Antibody contacts on a Clostridioides difficile group II intron reverse transcriptase/maturase

The surface this antibody Fv covers on the Clostridioides difficile group II intron reverse transcriptase/maturase is largely helical, with a patch of tyrosines beside a stretch rich in lysine and arginine. All structures and effects on binding described here come from computation, not experiment.

Target sequence: MSIPFKDKIEKFLFSNGIVKQRSDNGKLEPIHRPQLLNRTDLEIVTIYNAELRGICNYYGLASNFNKLIYFNYLMEYSCLKTLAGKHRSKVSKIRAMYKDGTG

Starting antibody: VH: QVQLVESGPALVKPTQTLTLTCSFSGFSLDYPFYGVSWIRQPPGKALEWLALIEEFDDKDYSSSLKTRLTISKDTSKSQVVLTMTNMDPVDTATYYCARADSPSPRSDGYAKLWGRGTLVTVSS VL: QPVLTQPPSASGTPGQRVTISCSGSSSSISFNDASWYQQVPGTAPKLLIYGKNSRPSGVPDRFSGSKSATSASLAISGLQSEDEADYYCAAWDYGDDVQYVFGGGTKLTVL

A model of the two together, with the target as the first chain:
């Protein structure tokens, strides 16, 4: 018997403050996580990556690749918003930081 | 299928505020990977990018025009609105809205699909 | 103000290969890819190239893009009379403000 991927993923997202539900259409909106704002950039990215890896490992045997694309999208966006909040900046500037450097 | 249509055409007097609406169909700004941008082109001149709004309300503006521009969206109406204050005759141009596509949250978009454009004339 | 510099004009004869350059800066083309747009007079622009060398459906493979350091290049092989148009490069600039910037445009004439 399979566990519904949607219910488990949504519980994780809400309980960790990663998303909110939009009032106009009920869809999930990624938000910044205030509890992470005191962490370093590396710690924040490491936390998001560990969470993403944990969920992917749990559901890896279910072959849910397409369903995980949306989860990954929300996690990445929440991470960008958290970093933007920490730096009192905007997501587009944070994107530039990810692209900066030799590679 | 996918369509974007700018409001107008418009005749505006100097110092007035321009309001343009981009009405779109065949896609939603509730769906990841899409934004809407505004681009203008004065007669016989180059394209000039104005602003972008993304699905989760992240916005960017042209550095030279940012104090005059406001971009917003109304997801329930499938519309994006551009407001530009203190219009001047040099702002006479064809104004386009375009769907900006991006492959991921970490990637910046490009203007994949364009509206037909609308002429905005600023004269006294 | 970020600037992408293109030659104002280019020309070629049918069947030739033509290139159009786009010179940017370390804050623009250096760490992102340029896009290219075609505009036939009287019409809205149309996306030709995005990413490193990706083409939307319906764009022939004789259109290609490349970049080196702070410059990008559009190549049109097998030039045809319908390729006569204005061509714009564009790229994101990551200076003090993040913004999308168009080049000044290149008018391509097919002789």
């Amino acid at each position: 018997m399979s566990i519904p991927f949607k219910d488990k993923i949504e519980k994780f997202l809400f309980s960790n403050g990663i998303v909110k539900q939009r009032s106009d259409n009920g869809k999930l909106e990624p938000i910044h996580r205030p509890q992470l704002l005191n962490r370093t950039d590396l710690e924040i990215v490491t936390i998001y990556n560990a969470e993403l890896r944990g969920i992917c490992n749990y559901y890896g045997l279910a072959s849910n690749f397409n369903k995980l694309i949306y989860f990954n999208y929300l996690m990445e966006y929440s991470c960008l918003k958290t970093l933007a909040g920490k730096h009192r900046s905007k997501v587009s500037k944070i994107r530039a930081m990810y692209k900066d450097g030799t590679g | 299928q996918v369509q974007l249509v700018e409001s107008g055409p418009a005749l505006v007097k100097p110092t007035q505020t321009l309001t343009l609406t981009c009405s779109f169909s065949g896609f939603s700004l509730d769906y990841p990977f899409y934004g809407v941008s505004w681009i203008r082109q004065p007669p016989g001149k180059a394209l000039e990018w104005l602003a972008l709004i993304e699905e989760f309300d992240d916005k960017d503006y042209s550095s030279s025009l940012k104090t005059r521009l406001t971009i917003s969206k109304d997801t329930s109406k499938s519309q994006v609105v551009l407001t530009m204050t203190n219009m001047d005759p040099v702002d006479t141009a064809t104004y386009y809205c375009a769907r900006a596509d991006s492959p991921s949250p970490r990637s910046d978009g490009y203007a994949k699909l364009w509206g037909r454009g609308t002429l905005v004339t600023v004269s006294s | 103000q970020p600037v992408l510099t293109q030659p104002p004009s280019a020309s070629g004869t049918p069947g030739q290969r033509v290139t159009i350059s786009c010179s940017g800066s370390s804050s623009s083309i250096s760490f992102n890819d340029a896009s290219w747009y075609q505009q036939v007079p009287g019409t809205a622009p149309k996306l030709l190239i995005y990413g490193k060398n990706s083409r939307p459906s319906g764009v022939p493979d004789r259109f290609s893009g490349s970049k080196s350091a702070t410059s990008a290049s559009l190549a049109i092989s097998g030039l045809q009379s319908e390729d006569e148009a204005d061509y714009y490069c564009a790229a994101w600039d990551y200076g003090d403000d993040v913004q999308y910037v168009f080049g000044g445009g290149t008018k391509l004439t097919v002789l």

Numbering runs sequentially along each chain. Antibody residues are marked VH or VL, and unmarked residues belong to the target. At the start, CDR-H2 and CDR-H3 meet Y73, Y77 and nearby charged residues, while CDR-L3 lies along S92, K93, A96 and K99. Each candidate is made from the parent, the best design so far.

1. What happens with D to E at VH position 58 and R to G at VH position 106? Predicted binding is much weaker. In the parent, VH D58 in CDR-H2 hydrogen-bonds to Y77, forms a salt bridge with K81 and rests against V91, while VH R106 in CDR-H3 pairs with E76. The candidate cannot be placed reliably on the target, so disruption of these charge pairs is only a plausible explanation.

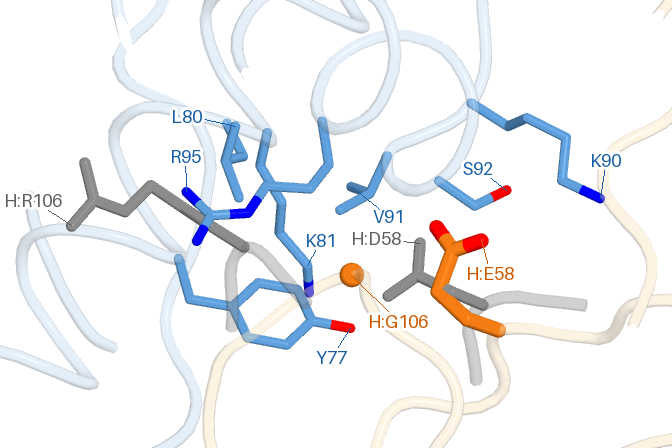
D to E at VH 58 and R to G at VH 106 near Y77, K81 and V91, with old side chains gray, new ones orange and target residues blue. Here and below, any dashes link polar atoms that lie close in one sampled model; the text follows the consensus of the predictions, so the two can differ.

2. What if R to G at VH position 106 comes with S to Q at VH position 102? The candidate is predicted to bind worse. Neither residue at VH 102, in CDR-H3, makes a steady contact. Glycine gives up the E76 salt bridge and only grazes V91 and R95, making it the likelier cause. The links from VH E54 to R95 and from VH F56 to K81 also disappear.

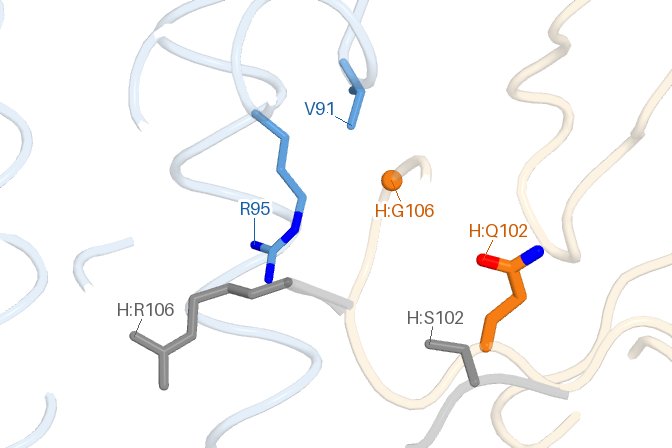
R to G at VH 106 and S to Q at VH 102 with V91 and R95, the parent overlaid on the new pose.

3. How does P to L at VH position 105 fare? Predicted binding is essentially unchanged. Leucine keeps this CDR-H3 site's packing against Y73, E76 and Y77 and its backbone hydrogen bond to R95, and also reaches L80. Hydrogen bonds from CDR-H2 to Y77 and K81 are lost, which may offset the gains.

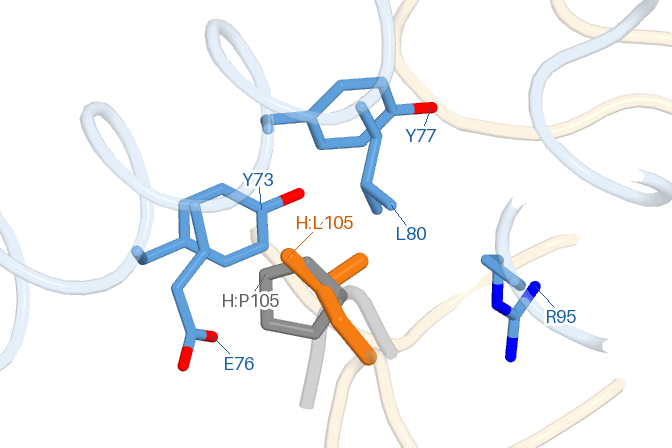
P to L at VH 105 among Y73, E76, Y77, L80 and R95.

4. What follows from F to K at VH position 33 with D to Y at VH position 58? The pair is predicted to destabilize the complex severely. It replaces a CDR-H1 ring lying against Y73 with a positive charge, and the acidic partner of K81 with a bulky ring. Both could suit this basic surface poorly, but no dependable pose emerges to show how.

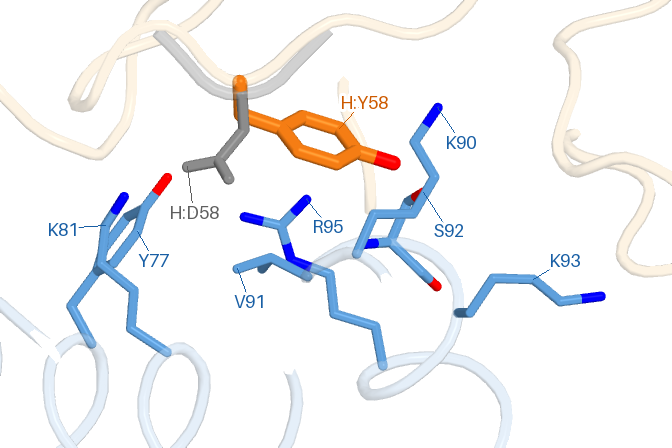
D to Y at VH 58 near Y77, K81 and V91, the candidate overlaid on the parent's pose.

5. What does D to L at VH position 30 do? It leaves predicted binding about the same. The aspartate in CDR-H1 has no lasting target contact, and leucine merely brushes Y70, so this site appears peripheral in the parent.

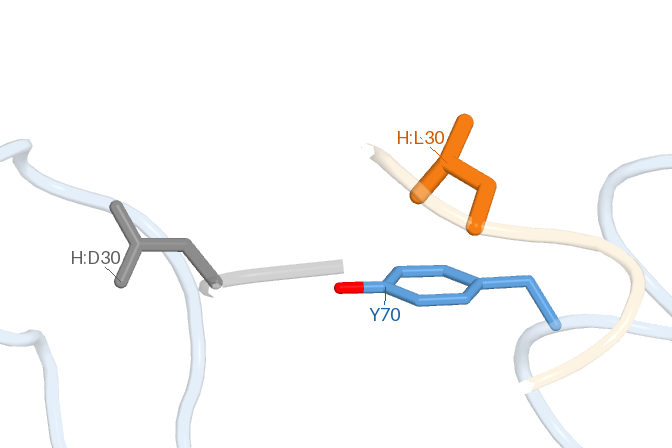
D to L at VH 30 beside Y70, the parent overlaid on the new pose.

6. How about D to T at VH position 60 with S to D at VH position 107? The candidate is predicted to bind about as well as the parent. Threonine loses a salt bridge with K90 and a hydrogen bond to S92. Meanwhile VH 107, which previously just grazed R95, pairs with K99, and VH D30 pairs with K27. The new charge pairs may compensate for the loss.

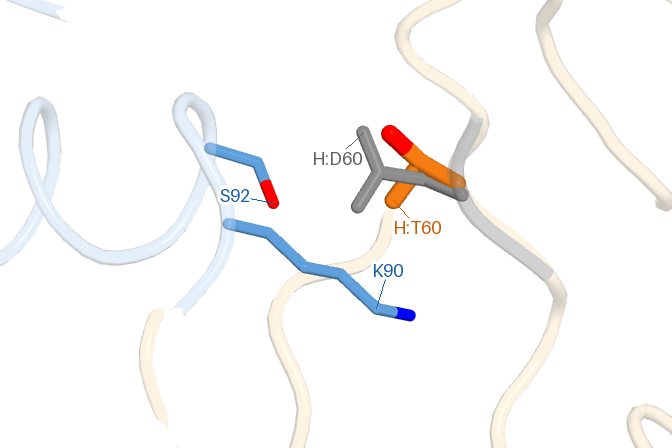
D to T at VH 60 with K90 and S92.

7. What comes of F to Y at VH position 33 and R to E at VH position 106? Predicted binding is reduced. Tyrosine sits against Y73 as phenylalanine does, but glutamate puts a negative charge beside E76, where arginine made a salt bridge. That repulsion probably outweighs a new pairing of VH D30 with K27.

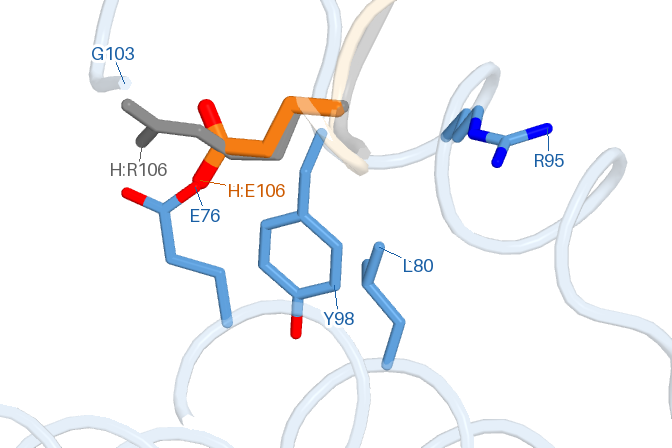
R to E at VH 106 near E76, L80, R95 and Y98.

8. What happens with F to G at VH position 33 and S to Q at VH position 102? Predicted binding is improved, and this candidate becomes the parent. Glycine retains little contact with Y73, and glutamine, replacing a serine with no steady contact, only skims R95. However, VH Y31 now settles against Y70 and VH E55 against Y73. Removing the ring may let these neighbors approach, though neither mutation is tested alone.

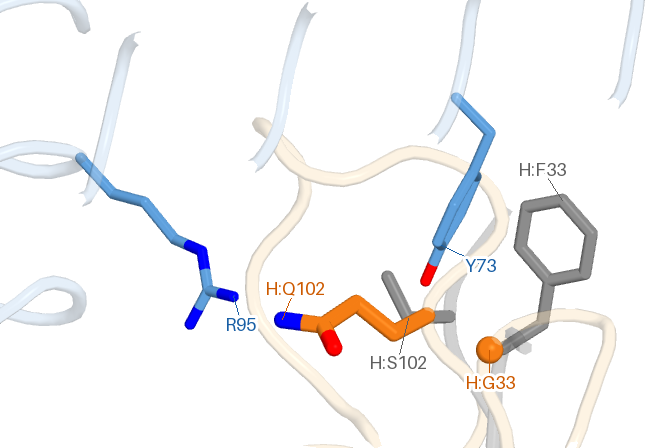
F to G at VH 33 and S to Q at VH 102 with Y73 and R95.

9. How do E to D at VH position 54 and R to G at VH position 106 fare together? The candidate is predicted to bind far worse. The shorter CDR-H2 acid keeps its hydrogen bond to Y77 and packs against it, but loses the salt bridge with R95. Glycine cannot pair with E76, and VH D58 loses its bonds to Y77 and K81. The combined loss of charge pairs could explain the drop.

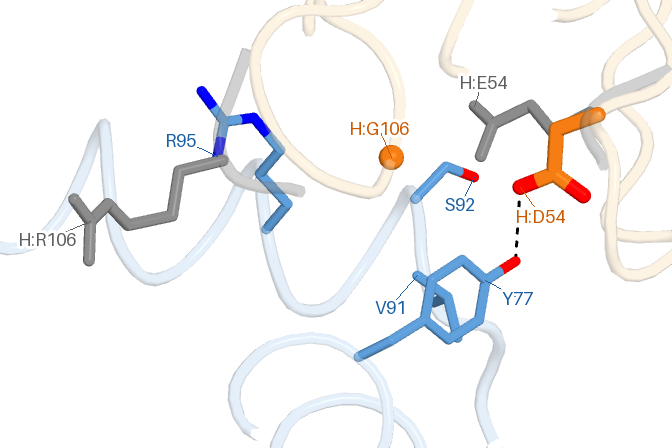
E to D at VH 54 and R to G at VH 106 near Y77, V91 and R95, the parent overlaid on the new pose.

10. What is the effect of P to I at VH position 32 with G to P at VH position 109? Together they are predicted to stabilize the complex, and both are carried forward. Isoleucine lies against Y70 and Y73, where proline had no steady contact, and its nonpolar side chain suits those rings. VH 109 makes no steady contact before or after, though proline may stiffen CDR-H3. Hydrogen bonds form from VH Q102 to Y73 and from VH T75 to D24, while VH Y31 and VH E55 lose their tyrosine contacts. Each mutation's share remains unknown.

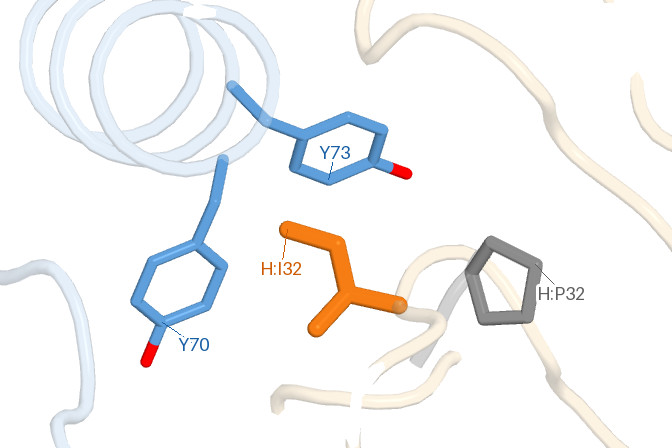
P to I at VH 32 with Y70 and Y73.

11. What does E to D at VH position 54 do on its own? Predicted binding is stronger, giving a new parent. Aspartate keeps the hydrogen bond to Y77 and adds packing there. It releases R95, which instead pairs with VH D108 and rests against VH P109. VH E55 regains its hydrogen bond to Y73, although VH D58 loses its own to Y77. This points to VH G106 as the liability in candidate 9, but the parents differ.

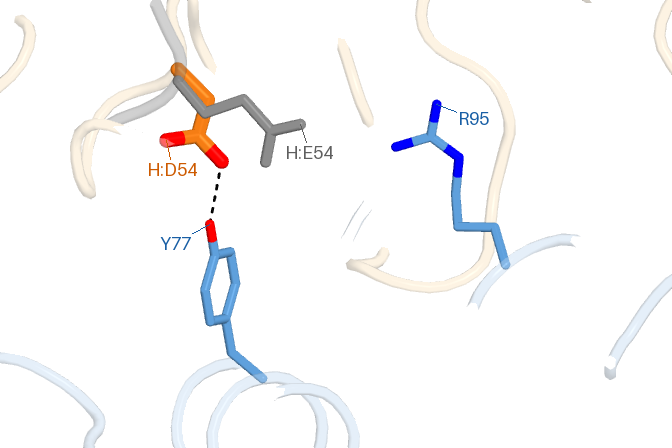
E to D at VH 54 with Y77 and R95.

12. What about D to V at VH position 54 with D to E at VH position 58? These mutations are predicted to destabilize the complex. Valine cannot make the side-chain hydrogen bond to Y77 and hardly reaches it. Glutamate packs against Y77 and V91, which VH D58 only brushes in this parent, but that apparently does not replace the lost polar contact.

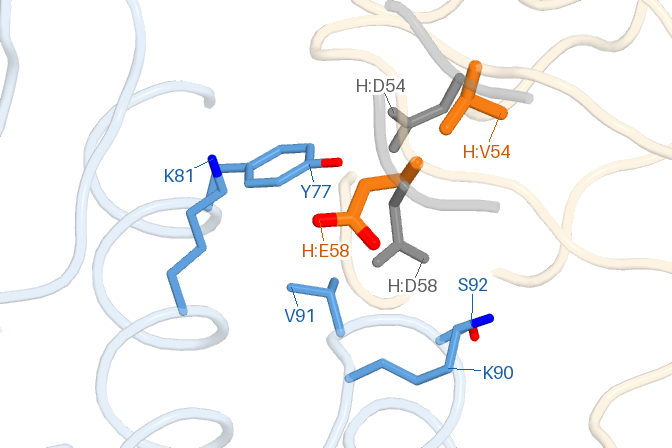
D to V at VH 54 and D to E at VH 58 near Y77, K81 and V91.

13. What follows from N to H at VL position 32 and Y to I at VL position 94? Weaker binding is predicted. In CDR-L1, histidine trades a hydrogen bond to the G103 backbone for contact with K99. In CDR-L3, tyrosine hydrogen-bonds to R95 and spreads across R95, A96 and K99, whereas isoleucine keeps only A96. VH D108 and VH P109 also lose their hold on R95, suggesting that the network around this arginine matters.

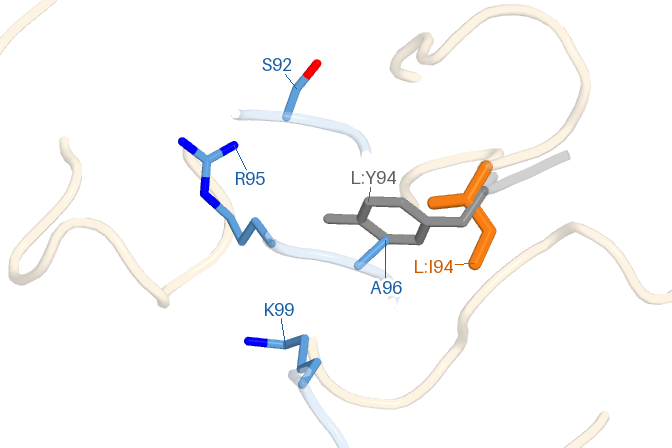
Y to I at VL 94 with S92, R95, A96 and K99.

14. How do D to W at VH position 30 and F to R at VH position 56 fare? Predicted binding is sharply reduced. Tryptophan touches D24 and N25, where the aspartate lay against K27. VH F56 in CDR-H2 nestles among E29, P30, L74 and Y77, and arginine retains only Y77. A charged group probably suits this largely nonpolar site poorly, though the tryptophan may contribute.

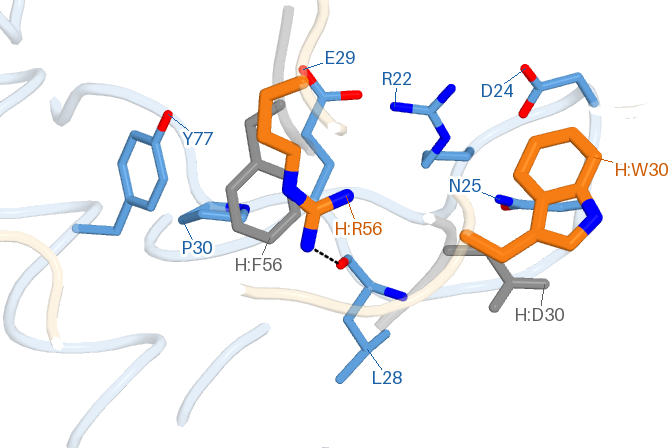
F to R at VH 56 and D to W at VH 30 near D24, N25, E29, P30 and Y77.

15. What does F to I at VH position 56 do? The candidate is predicted to bind much worse, and its position on the target is too uncertain to assign contacts. Since this is the only mutation, being hydrophobic seems insufficient here. Spanning E29, P30, L74 and Y77 likely takes the breadth of a flat ring.

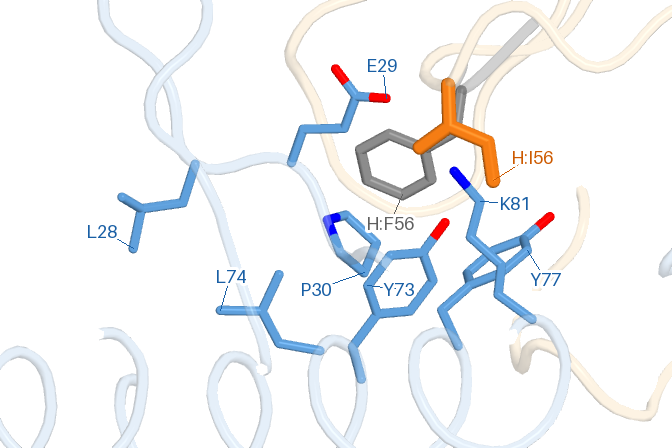
F to I at VH 56 among E29, P30, L74 and Y77.

16. What comes of P to V at VH position 109 with D to Q at VL position 97? Predicted binding is weaker. Valine loses proline's packing against R95, and glutamine loses a faint touch on K93. R95 also parts from VH D108 and VL Y94. Proline may help organize these contacts, although the two mutations are not separated.

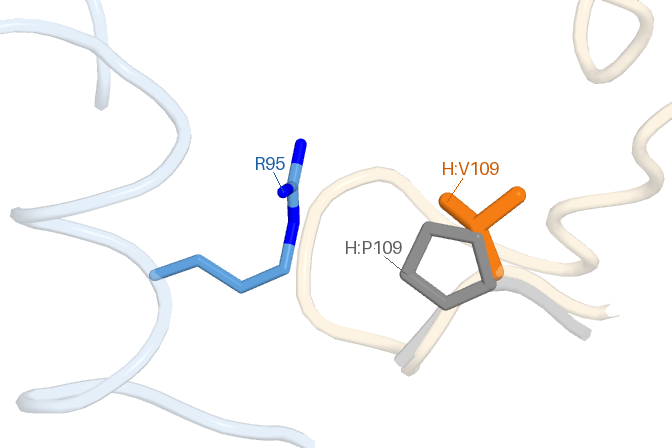
P to V at VH 109 with R95.

The best design overall is candidate 11: VH: QVQLVESGPALVKPTQTLTLTCSFSGFSLDYIGYGVSWIRQPPGKALEWLALIDEFDDKDYSSSLKTRLTISKDTSKSQVVLTMTNMDPVDTATYYCARADQPSPRSDPYAKLWGRGTLVTVSS VL: QPVLTQPPSASGTPGQRVTISCSGSSSSISFNDASWYQQVPGTAPKLLIYGKNSRPSGVPDRFSGSKSATSASLAISGLQSEDEADYYCAAWDYGDDVQYVFGGGTKLTVL

It is predicted to bind far better than the starting antibody. Its mutations are all in VH: P to I at position 32, F to G at 33, E to D at 54, S to Q at 102 and G to P at 109.

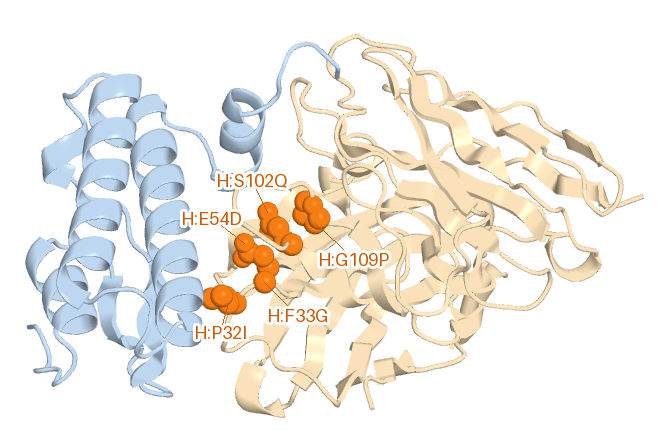
The whole final complex, with the target pale blue, the antibody pale orange and side chains that differ from the start as orange spheres.

On the tyrosine patch, the predictions favor an aromatic ring at VH 56 and a short acid at VH 54 that hydrogen-bonds to Y77. Nonpolar residues at VH 32 and VH 105 cover the tyrosines, with proline or leucine serving at the latter. Glycine at VH 33 and isoleucine at VH 32 are each supported only as part of a pair.

On the basic stretch, the favored design surrounds R95 with an acid at VH 108, proline at VH 109 and tyrosine at VL 94. VH D60 pairs with K90 but appears more replaceable, and CDR-L3 makes backbone hydrogen bonds with K93. Arginine is favored at VH 106, where it initially pairs with E76 and finally lies against L80 and Y98.

The predictions argue most directly against losing the ring at VH 56. From paired mutations, they also caution against glycine or glutamate at VH 106, valine at VH 54, larger residues at VH 58, and changes that strip R95 of its partners.